# Reading a nanobody interface with heme oxygenase

The target is heme oxygenase from Methylobacterium: MSGAAHASAHPALSERLREETRDSHEDLEHRLDWRRRMATREGYLALLTRWWGFHRVFEPAIAASFEPAFAQPRGKLHLLERDLVHFGLTQDTIEALPRFAAGTGFDTRPALLGALYVAEGSTLGGQVIAHHLRRSLGAEIASGGCAYYEGYGKRDTGAMWASFRAFLDRSGEEGPPHHVIEGARWTFDALKVWLTTGLPPDSGRAQPSQH

The starting binder is a nanobody (VHH): EVQLLESGGGEVQPGGSLRLSCAASGFTGIFLSMSWYRQAPGKQREWVSTINVPGGTEYAESVKGRFTISRDNAKNTLYLQMSSLRAEDTAVYYCAAITLTIIRLEPPLELIKTYWGQGTLVTVKP

Computed backbone of the complex, before any changes:
């Protein structure tokens, strides 16, 4: 299906994604409780190692399924590694970190596009999170440690998001959007588990000795 | 269990110097960094300085140029050389260490923990 006119007034894929993943997104935000977890070096570093484990699996899958000119500028793994080195991890230690268990979640291009919606959408909130980190951890991250949440930076984040939304909407005109939306919902739910498993103090609820 | 034991505190006159030590033992997992913090009476604990595994150092603005953090990896000991001491440097000084442990469970876990020493008092007389 191509051309400028779809069946009249059906929403663009980016709008459908926003509406149809809102509950999963809000649930992730609630479970993550990022303000509390990022109040300490320990909590913040734990989240960075989890994000690394996700991106270590996610970004090769994106690179295999999307054109380099589209995928390469959106890579964030190098930002995470720069942050982890700031906190004292060597490259060998970083490579030993646990990796996200994607299962079949990254096996198709529509599912990956949905996952990319989740990843790219998170950059909009990253500026708020970076500001909070500078207030809570302050001097400890003054020279580094916040590259991931700075992301594209204040100047470029809006443009990168707008460009991604345009890509989504063009992709939605080429076929049914259902699998992209399912991929995004799955990604939100999987990140909820991945980013919160084993982390004190919320990870204590998942520890067998506490229940 | 990681144990951190600070020493070297005491009384000095303004402009004087002290060298604090923090002996570390019982490390399990991967050592990432060690830091000095301080807490003056009635105040919140504040960060002073950090040295990470590659040897990179950072300092709070209030102590730059006066304090030097270093580490003897063979002795597993952290140092803080303090010079040009001022009354506002009076505090209990705490050593802290951050470690990473990778636990091979399903799903695998990384645990990041901060360990604290008991503190050593530095008093700079008015």
């Amino acid at each position: 299906m191509s051309g400028a006119a779809h069946a009249s007034a059906h929403p663009a894929l980016s709008e459908r994604l926003r509406e149809e993943t809102r509950d999963s997104h809000e649930d992730l935000e609630h479970r993550l409780d990022w303000r509390r977890r990022m109040a300490t070096r320990e909590g913040y570093l734990a989240l960075l190692t989890r994000w690394w484990g996700f991106h270590r699996v996610f970004e090769p899958a994106i690179a295999a399924s999307f054109e380099p000119a589209f995928a390469q500028p959106r890579g964030k793994l190098h930002l995470l590694e720069r942050d982890l080195v700031h906190f004292g991890l060597t490259q060998d230690t970083i490579e030993a970190l646990p990796r996200f268990a994607a299962g079949t979640g990254f096996d198709t291009r529509p599912a990956l596009l949905g996952a990319l919606y989740v990843a790219e959408g998170s950059t909009l909130g990253g500026q708020v999170i970076a500001h909070h980190l500078r207030r809570s951890l302050g001097a400890e991250i003054a020279s580094g440690g916040c590259a991931y949440y700075e992301g594209y930076g204040k100047r470029d984040t809006g443009a990168m998001w707008a460009s991604f939304r345009a890509f989504l909407d063009r992709s939605g005109e080429e076929g049914p959007p259902h699998h992209v939306i399912e991929g995004a919902r799955w990604t939100f739910d999987a990140l909820k588990v991945w980013l919160t498993t084993g982390l004190p103090p919320d990870s204590g609820r998942a520890q067998p000795s506490q229940h | 269990e990681v144990q951190l034991l600070e020493s070297g505190g005491g009384e000095v006159q303004p402009g004087g110097s002290l060298r604090l030590s923090c002996a570390a033992s019982g490390f399990t997992g991967i050592f990432l960094s060690m830091s000095w913090y301080r807490q003056a009476p009635g105040k919140q604990r504040e960060w002073v300085s950090t040295i990470n595994v590659p040897g990179g150092t950072e300092y709070a603005e209030s102590v730059k140029g006066r304090f030097t953090i270093s580490r003897d990896n063979a002795k597993n000991t952290l140092y803080l050389q303090m010079s040009s001491l001022r009354a506002e440097d009076t505090a209990v000084y705490y050593c802290a260490a951050i470690t990473l442990t990778i636990i091979r469970l399903e799903p695998p876990l990384e645990l990041i923990k901060t360990y604290w020493g008991q503190g050593t008092l530095v008093t700079v007389k008015p």

The site includes a target helix running through Arg41 and Arg50, a stretch of helix and loop from His86 to Pro98, and patches around Ala139 and Gly198. The nanobody meets it with all three binding loops, CDR1 to CDR3, and with framework residues Tyr37 and Trp47. Numbering is sequential along each chain and follows no antibody scheme.

Every structure and effect on binding described here is computed, not measured. Each variant is compared with its parent, the best design so far.

## The loops around target residues 87 to 96

What happens when L32Y in CDR1 is paired with L111K in CDR3? Predicted binding is far weaker. In the parent, Leu32 rests against target Leu89, while Leu111 only grazes target Gly198. The variant cannot be placed reliably, so we cannot tell whether the larger ring or the new charge is responsible.

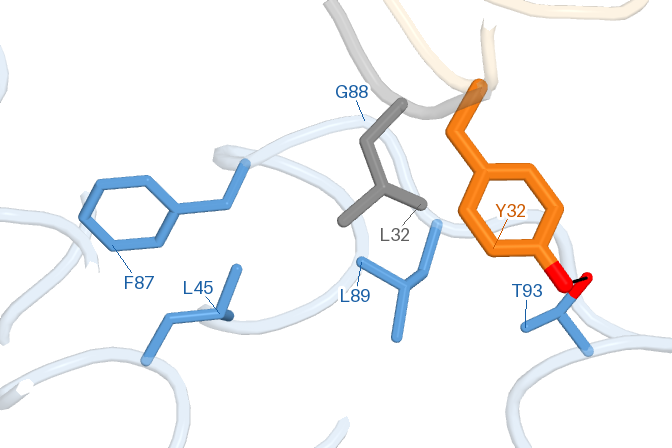
L32Y near target Leu45, Phe87, Gly88, Leu89 and Thr93, with the old side chain gray, the new one orange and target residues blue. In every panel, a dashed line is a polar contact in that particular model; a bond that most other predictions lack is treated as absent in the text.

How does P54E in CDR2 fare? It underperforms in silico by a wide margin. The binder's Pro54 lies against target Gly88, and with a flexible, charged glutamate there, no dependable pose emerges. The contacts do not explain why.

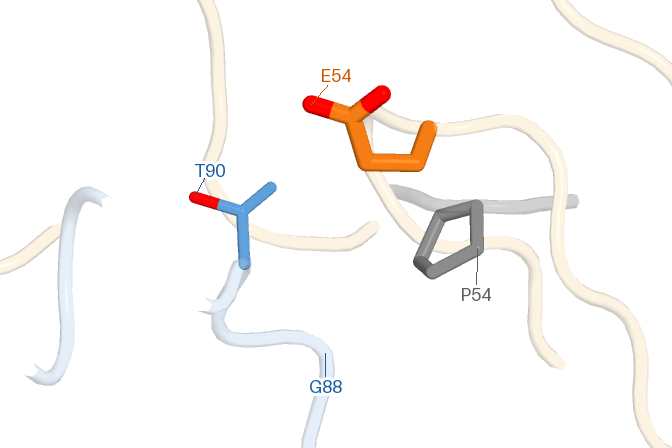
P54E beside target Gly88 and Thr90.

What about S33F and S35W in CDR1, with V53S in CDR2 and R104I in CDR3? Together they make predicted binding much weaker. The original residues touch the target lightly at most, and the variant's placement is uncertain. Two aromatic rings may crowd spaces that suit serines, but no substitution is isolated.

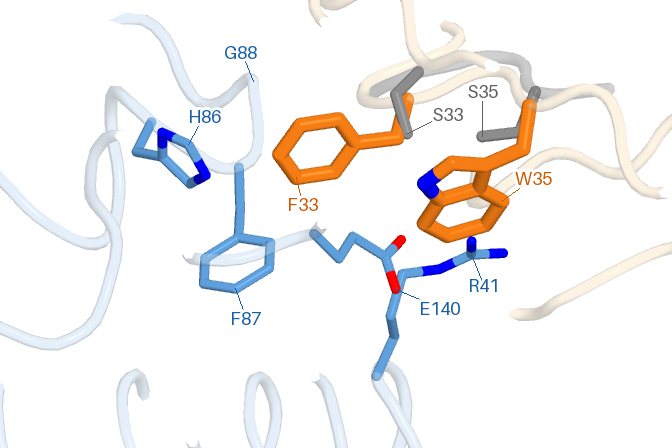
S33F and S35W laid onto the parent's pose, near target Arg41, His86, Phe87, Gly88 and Glu140.

What follows from P54R in CDR2 plus L109M in CDR3? This variant underperforms in silico. The parent's Pro54 and Leu109 sit against target Gly88 and Gly198, respectively, where the absence of side chains allows a close approach. Their longer replacements yield no trustworthy pose, leaving the cause open.

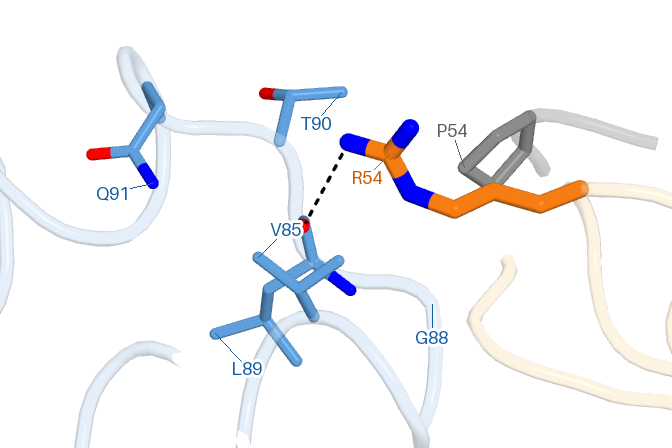
P54R near target Val85, Gly88, Leu89, Thr90 and Gln91.

Does R104F alone, in CDR3, make a difference? Yes, predicted binding is far weaker. The binder's Arg104 merely brushes target Ala96, and the variant has no reliable placement. So light a contact does not explain the loss, although an exposed position may suit a charged side chain better than an oily ring.

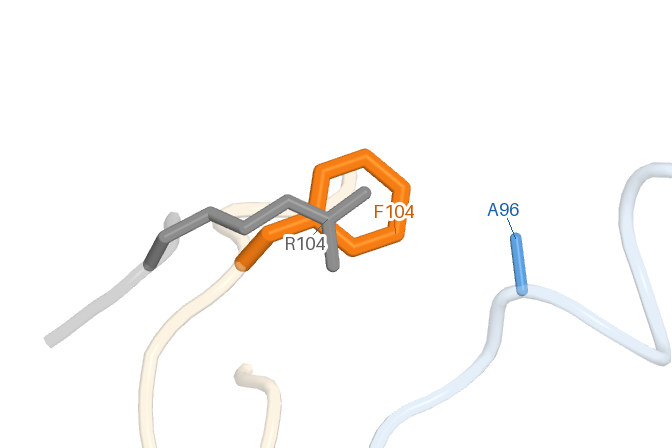
R104F laid onto the parent's pose, beside target Ala96.

## CDR3 and the helix from Arg41 to Arg50

What does I98L, exchanging one isomer for another in CDR3, do? It outperforms the starting design in silico by a large margin and becomes the parent. Ile98 leans on target Arg41, whereas Leu98 lightly touches target Arg41, Glu42, Leu45 and Phe87. Leucine branches farther from the backbone, which may let the same hydrophobic volume fit more comfortably.

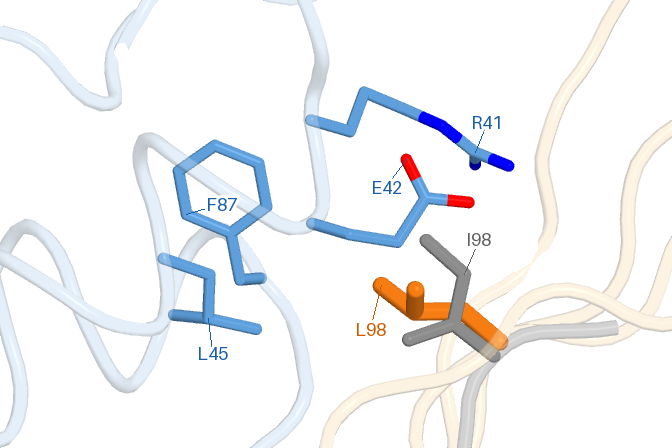
I98L among target Arg41, Glu42, Leu45 and Phe87.

How does this parent respond to L32Y in CDR1 with L98R, L109D and E110N in CDR3? Predicted binding becomes much weaker. The variant gives up three leucines that touch the target, along with the salt bridge from binder Glu110 to target Arg50, and has no credible pose. Putting charges in place of nonpolar contacts may be costly, though the blame cannot be divided.

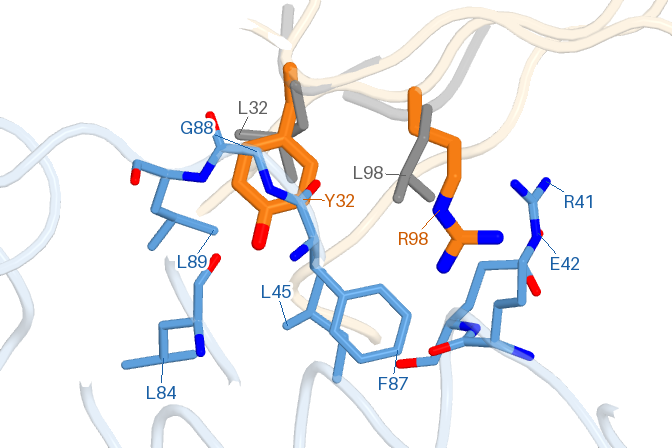
L32Y and L98R laid onto the parent's pose, near target Arg41, Glu42, Leu45, Phe87 and Leu89.

What if I30V in CDR1 and R104G in CDR3 shorten two side chains? The pair underperforms in silico. Val30 sits more firmly against target Thr93 than Ile30 does, but Gly104 loses the hydrogen bond that this parent's Arg104 makes to the backbone of target Ala96. Elsewhere the binder gains contacts with target Thr49 and Glu42, while its Leu32 leaves target Gly88. The lost bond or a more flexible loop may outweigh the gains.

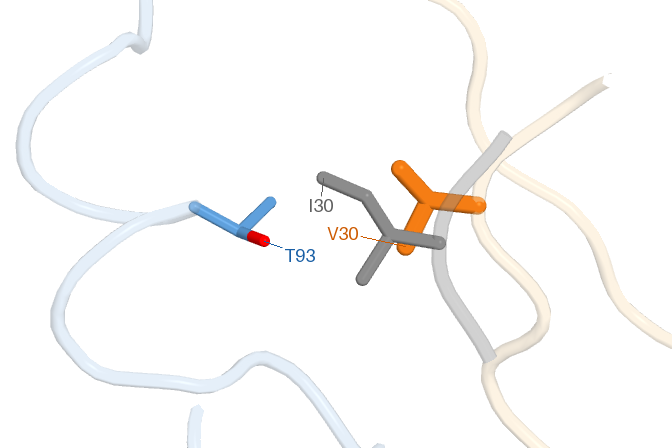
I30V beside target Thr93.

Where does E110Y in CDR3 leave us? Predicted binding is far weaker. Like Glu110, the binder's Tyr110 contacts target Thr49 and Pro98, and it adds a hydrogen bond to that threonine. However, target Arg50 loses both its salt bridge and its hydrogen bond to the backbone of binder Pro108, and binder Ile102 slips off target Ala96 and Pro98. The bulky ring plausibly displaces the surrounding loop.

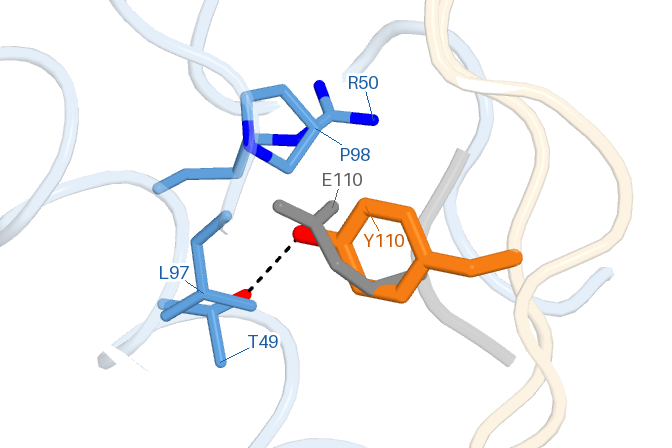
E110Y among target Thr49, Arg50, Leu97 and Pro98.

## CDR2 and CDR3 along His86 to Pro98

What comes of reversing a CDR2 charge with E58R? Predicted binding is essentially unchanged, and the parent stays. Glu58 hydrogen-bonds to target Ser143, whereas Arg58 lies against target His86 and bonds to its backbone. Binder Glu110 also gains a hydrogen bond to target Thr49. The trade appears to be even.

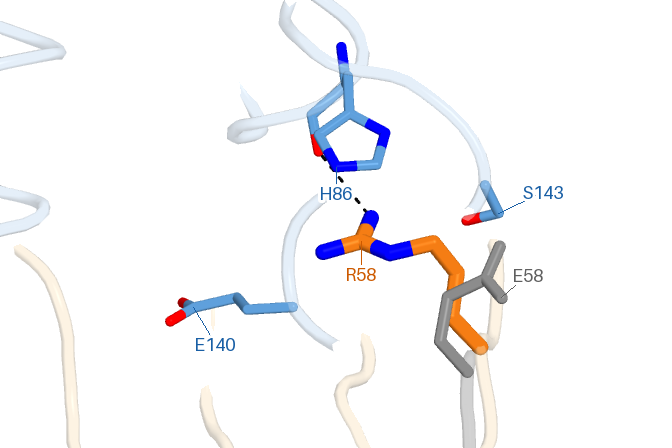
E58R near target His86, Glu140 and Ser143.

How about S35A in CDR1 with L100E, I102L and P108G in CDR3? This combination heavily underperforms in silico. In the parent, Leu100 skims target Leu89, Thr93 and Leu97, Ile102 covers target Ala96 to Pro98, and Pro108 also meets that target proline. A charge beside leucines and a loosened backbone could both hurt, but without a dependable pose this remains conjecture.

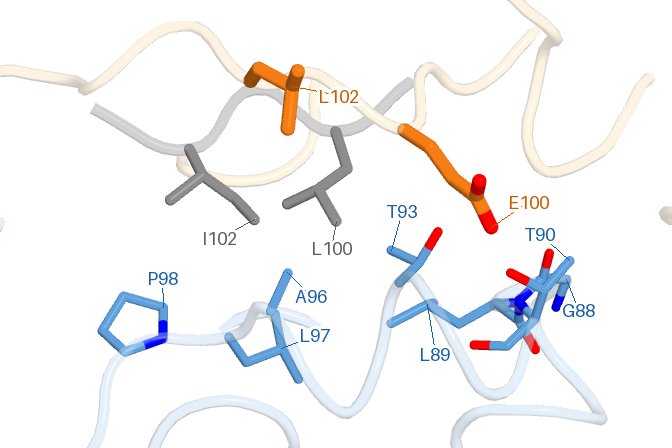
I102L and L100E laid onto the parent's pose, near target Leu89, Thr93, Ala96, Leu97 and Pro98.

What happens when N52T and E58R in CDR2 join L109Y and E110A in CDR3? Predicted binding is stronger, and all four are carried forward. Thr52 keeps the contact with target Gly88, Arg58 again exchanges target Ser143 for His86, and Tyr109 keeps target Thr197 and Gly198. Ala110 retains only target Thr49. Nearby, binder Leu100 settles onto target Leu89 as binder Ile102 leaves target Leu97.

No single substitution earns the credit, but the salt bridge to target Arg50 is dispensable in this combination. That suggests the trouble with binder Tyr110 lies more in bulk than in lost charge.

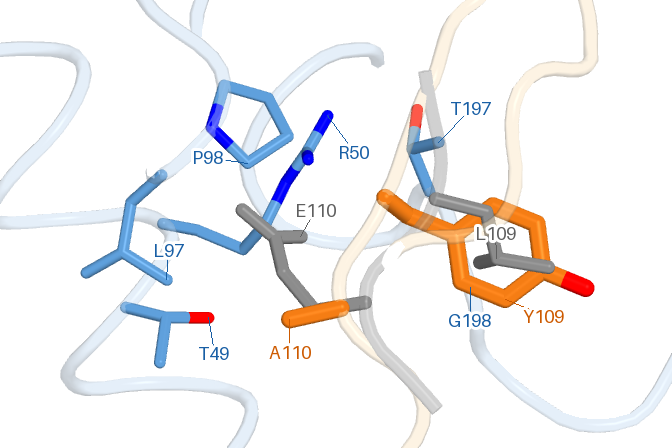
E110A and L109Y near target Thr49, Arg50, Pro98, Thr197 and Gly198.

What does L100Y in CDR3 bring? It underperforms the new parent in silico, and by a lot. Leu100 rests on target Leu89, but Tyr100 meets target Thr93 instead. Binder Ile30 loses that threonine, and binder Ile102 loses target Ala96, so the ring seems to find room at its neighbors' expense.

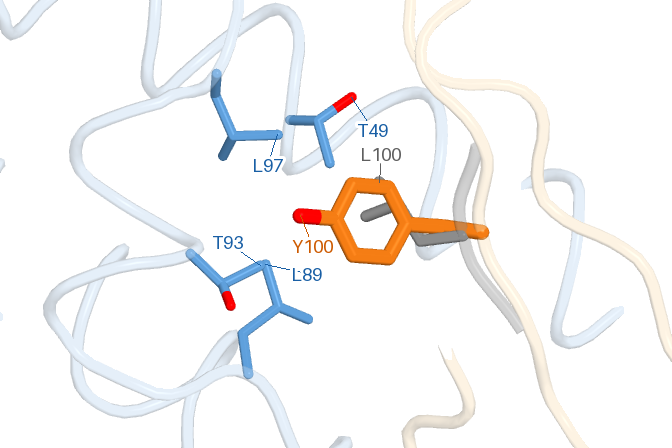
L100Y among target Thr49, Leu89, Thr93 and Leu97.

And if F31V in CDR1 accompanies P54E in CDR2? The variant outperforms in silico and becomes the parent. Neither Phe31 nor Val31 holds a steady target contact. Where Pro54 only grazes target Gly88 and Thr90, Glu54 packs against that threonine, and binder Leu100 takes over target Thr93 from binder Ile30.

Recall that P54E alone greatly weakens predicted binding in the starting design. The difference may come from F31V or from the substitutions adopted in between, so a verdict on one parent need not transfer to another.

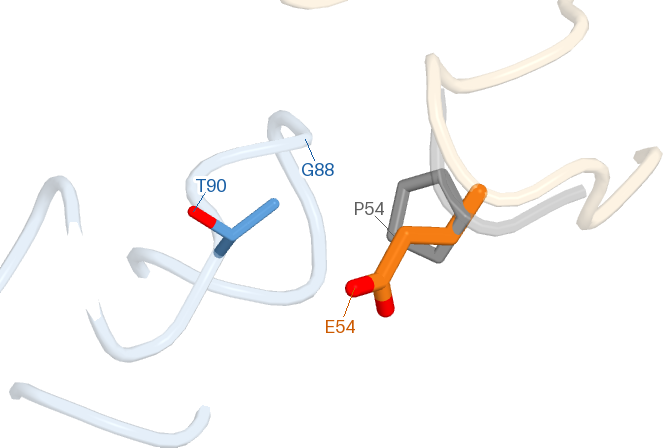
P54E next to target Gly88 and Thr90.

What is the effect of R58P in CDR2? Predicted binding is weaker. Arg58 packs against target His86 and bonds to its backbone, while the short Pro58, which cannot donate a hydrogen bond, makes no lasting contact. Binder Glu54 also loses target Thr90, and binder Thr114 loses a hydrogen bond to target Arg41, suggesting a wider shift.

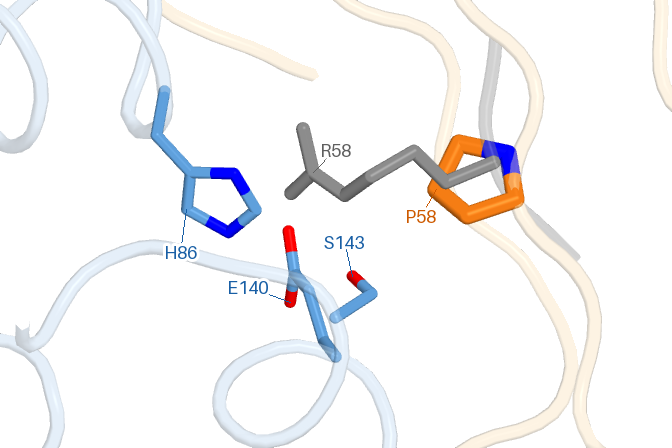
R58P near target His86, Glu140 and Ser143.

## The base of CDR3

How does L98R fare by itself? It sharply underperforms in silico. The parent's Leu98 lies against target Arg41, and the variant cannot be positioned with confidence. A longer, positive side chain beside that arginine probably brings both crowding and repulsion.

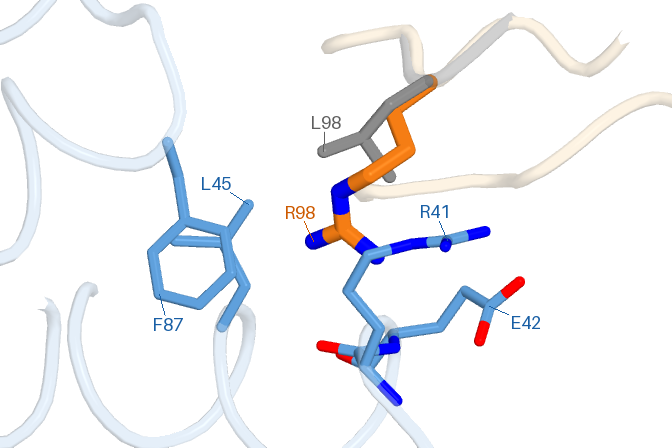
L98R laid onto the parent's pose, among target Arg41, Glu42, Leu45 and Phe87.

## The whole interface

The best design overall carries F31V, N52T, P54E, E58R, I98L, L109Y and E110A, and its predicted binding is far stronger than that of the start. Its sequence is: EVQLLESGGGEVQPGGSLRLSCAASGFTGIVLSMSWYRQAPGKQREWVSTITVEGGTRYAESVKGRFTISRDNAKNTLYLQMSSLRAEDTAVYYCAALTLTIIRLEPPYALIKTYWGQGTLVTVKP

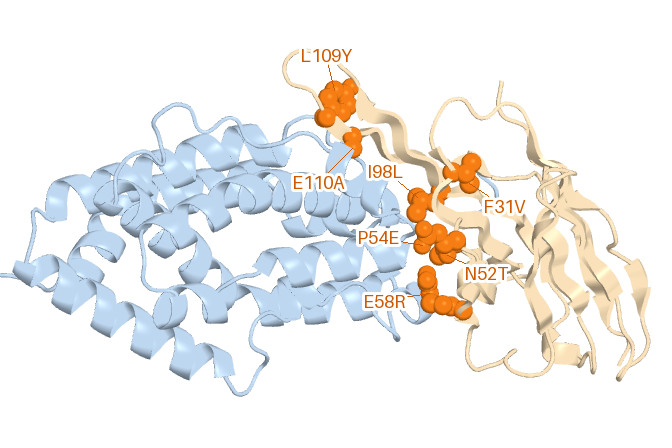
The final complex, with the target pale blue, the binder pale orange and side chains that differ from the start as orange spheres.

So what does this target want? The predictions favor a largely nonpolar CDR3 face: Leu98 against target Arg41, Leu100 on target Leu89 and Thr93, Ile102 on target Ala96, and Ile112 along target Glu42, Leu45 and Ala46. Leucine at binder position 98 has the clearest individual support. Tyr109 over target Thr197 and Gly198, and a small Ala110 at target Thr49, are favored only as part of a group.

Polar contacts surround this face in the confidently modelled complex. The binder's Tyr37 and Thr114 hydrogen-bond to target Arg41, and its Pro108 backbone bonds to target Arg50. Binder position 58 appears to suit a long hydrogen-bonding side chain of either charge, while binder Leu32, Thr52 and Glu54 cover the target loop from Gly88 to Thr90.

In the binder, the predictions disfavor arginine at 98, proline at 58, and the aromatic rings tried at 100, 104 and 110. Overall, they favor side chains that fit while leaving the surrounding loop in place.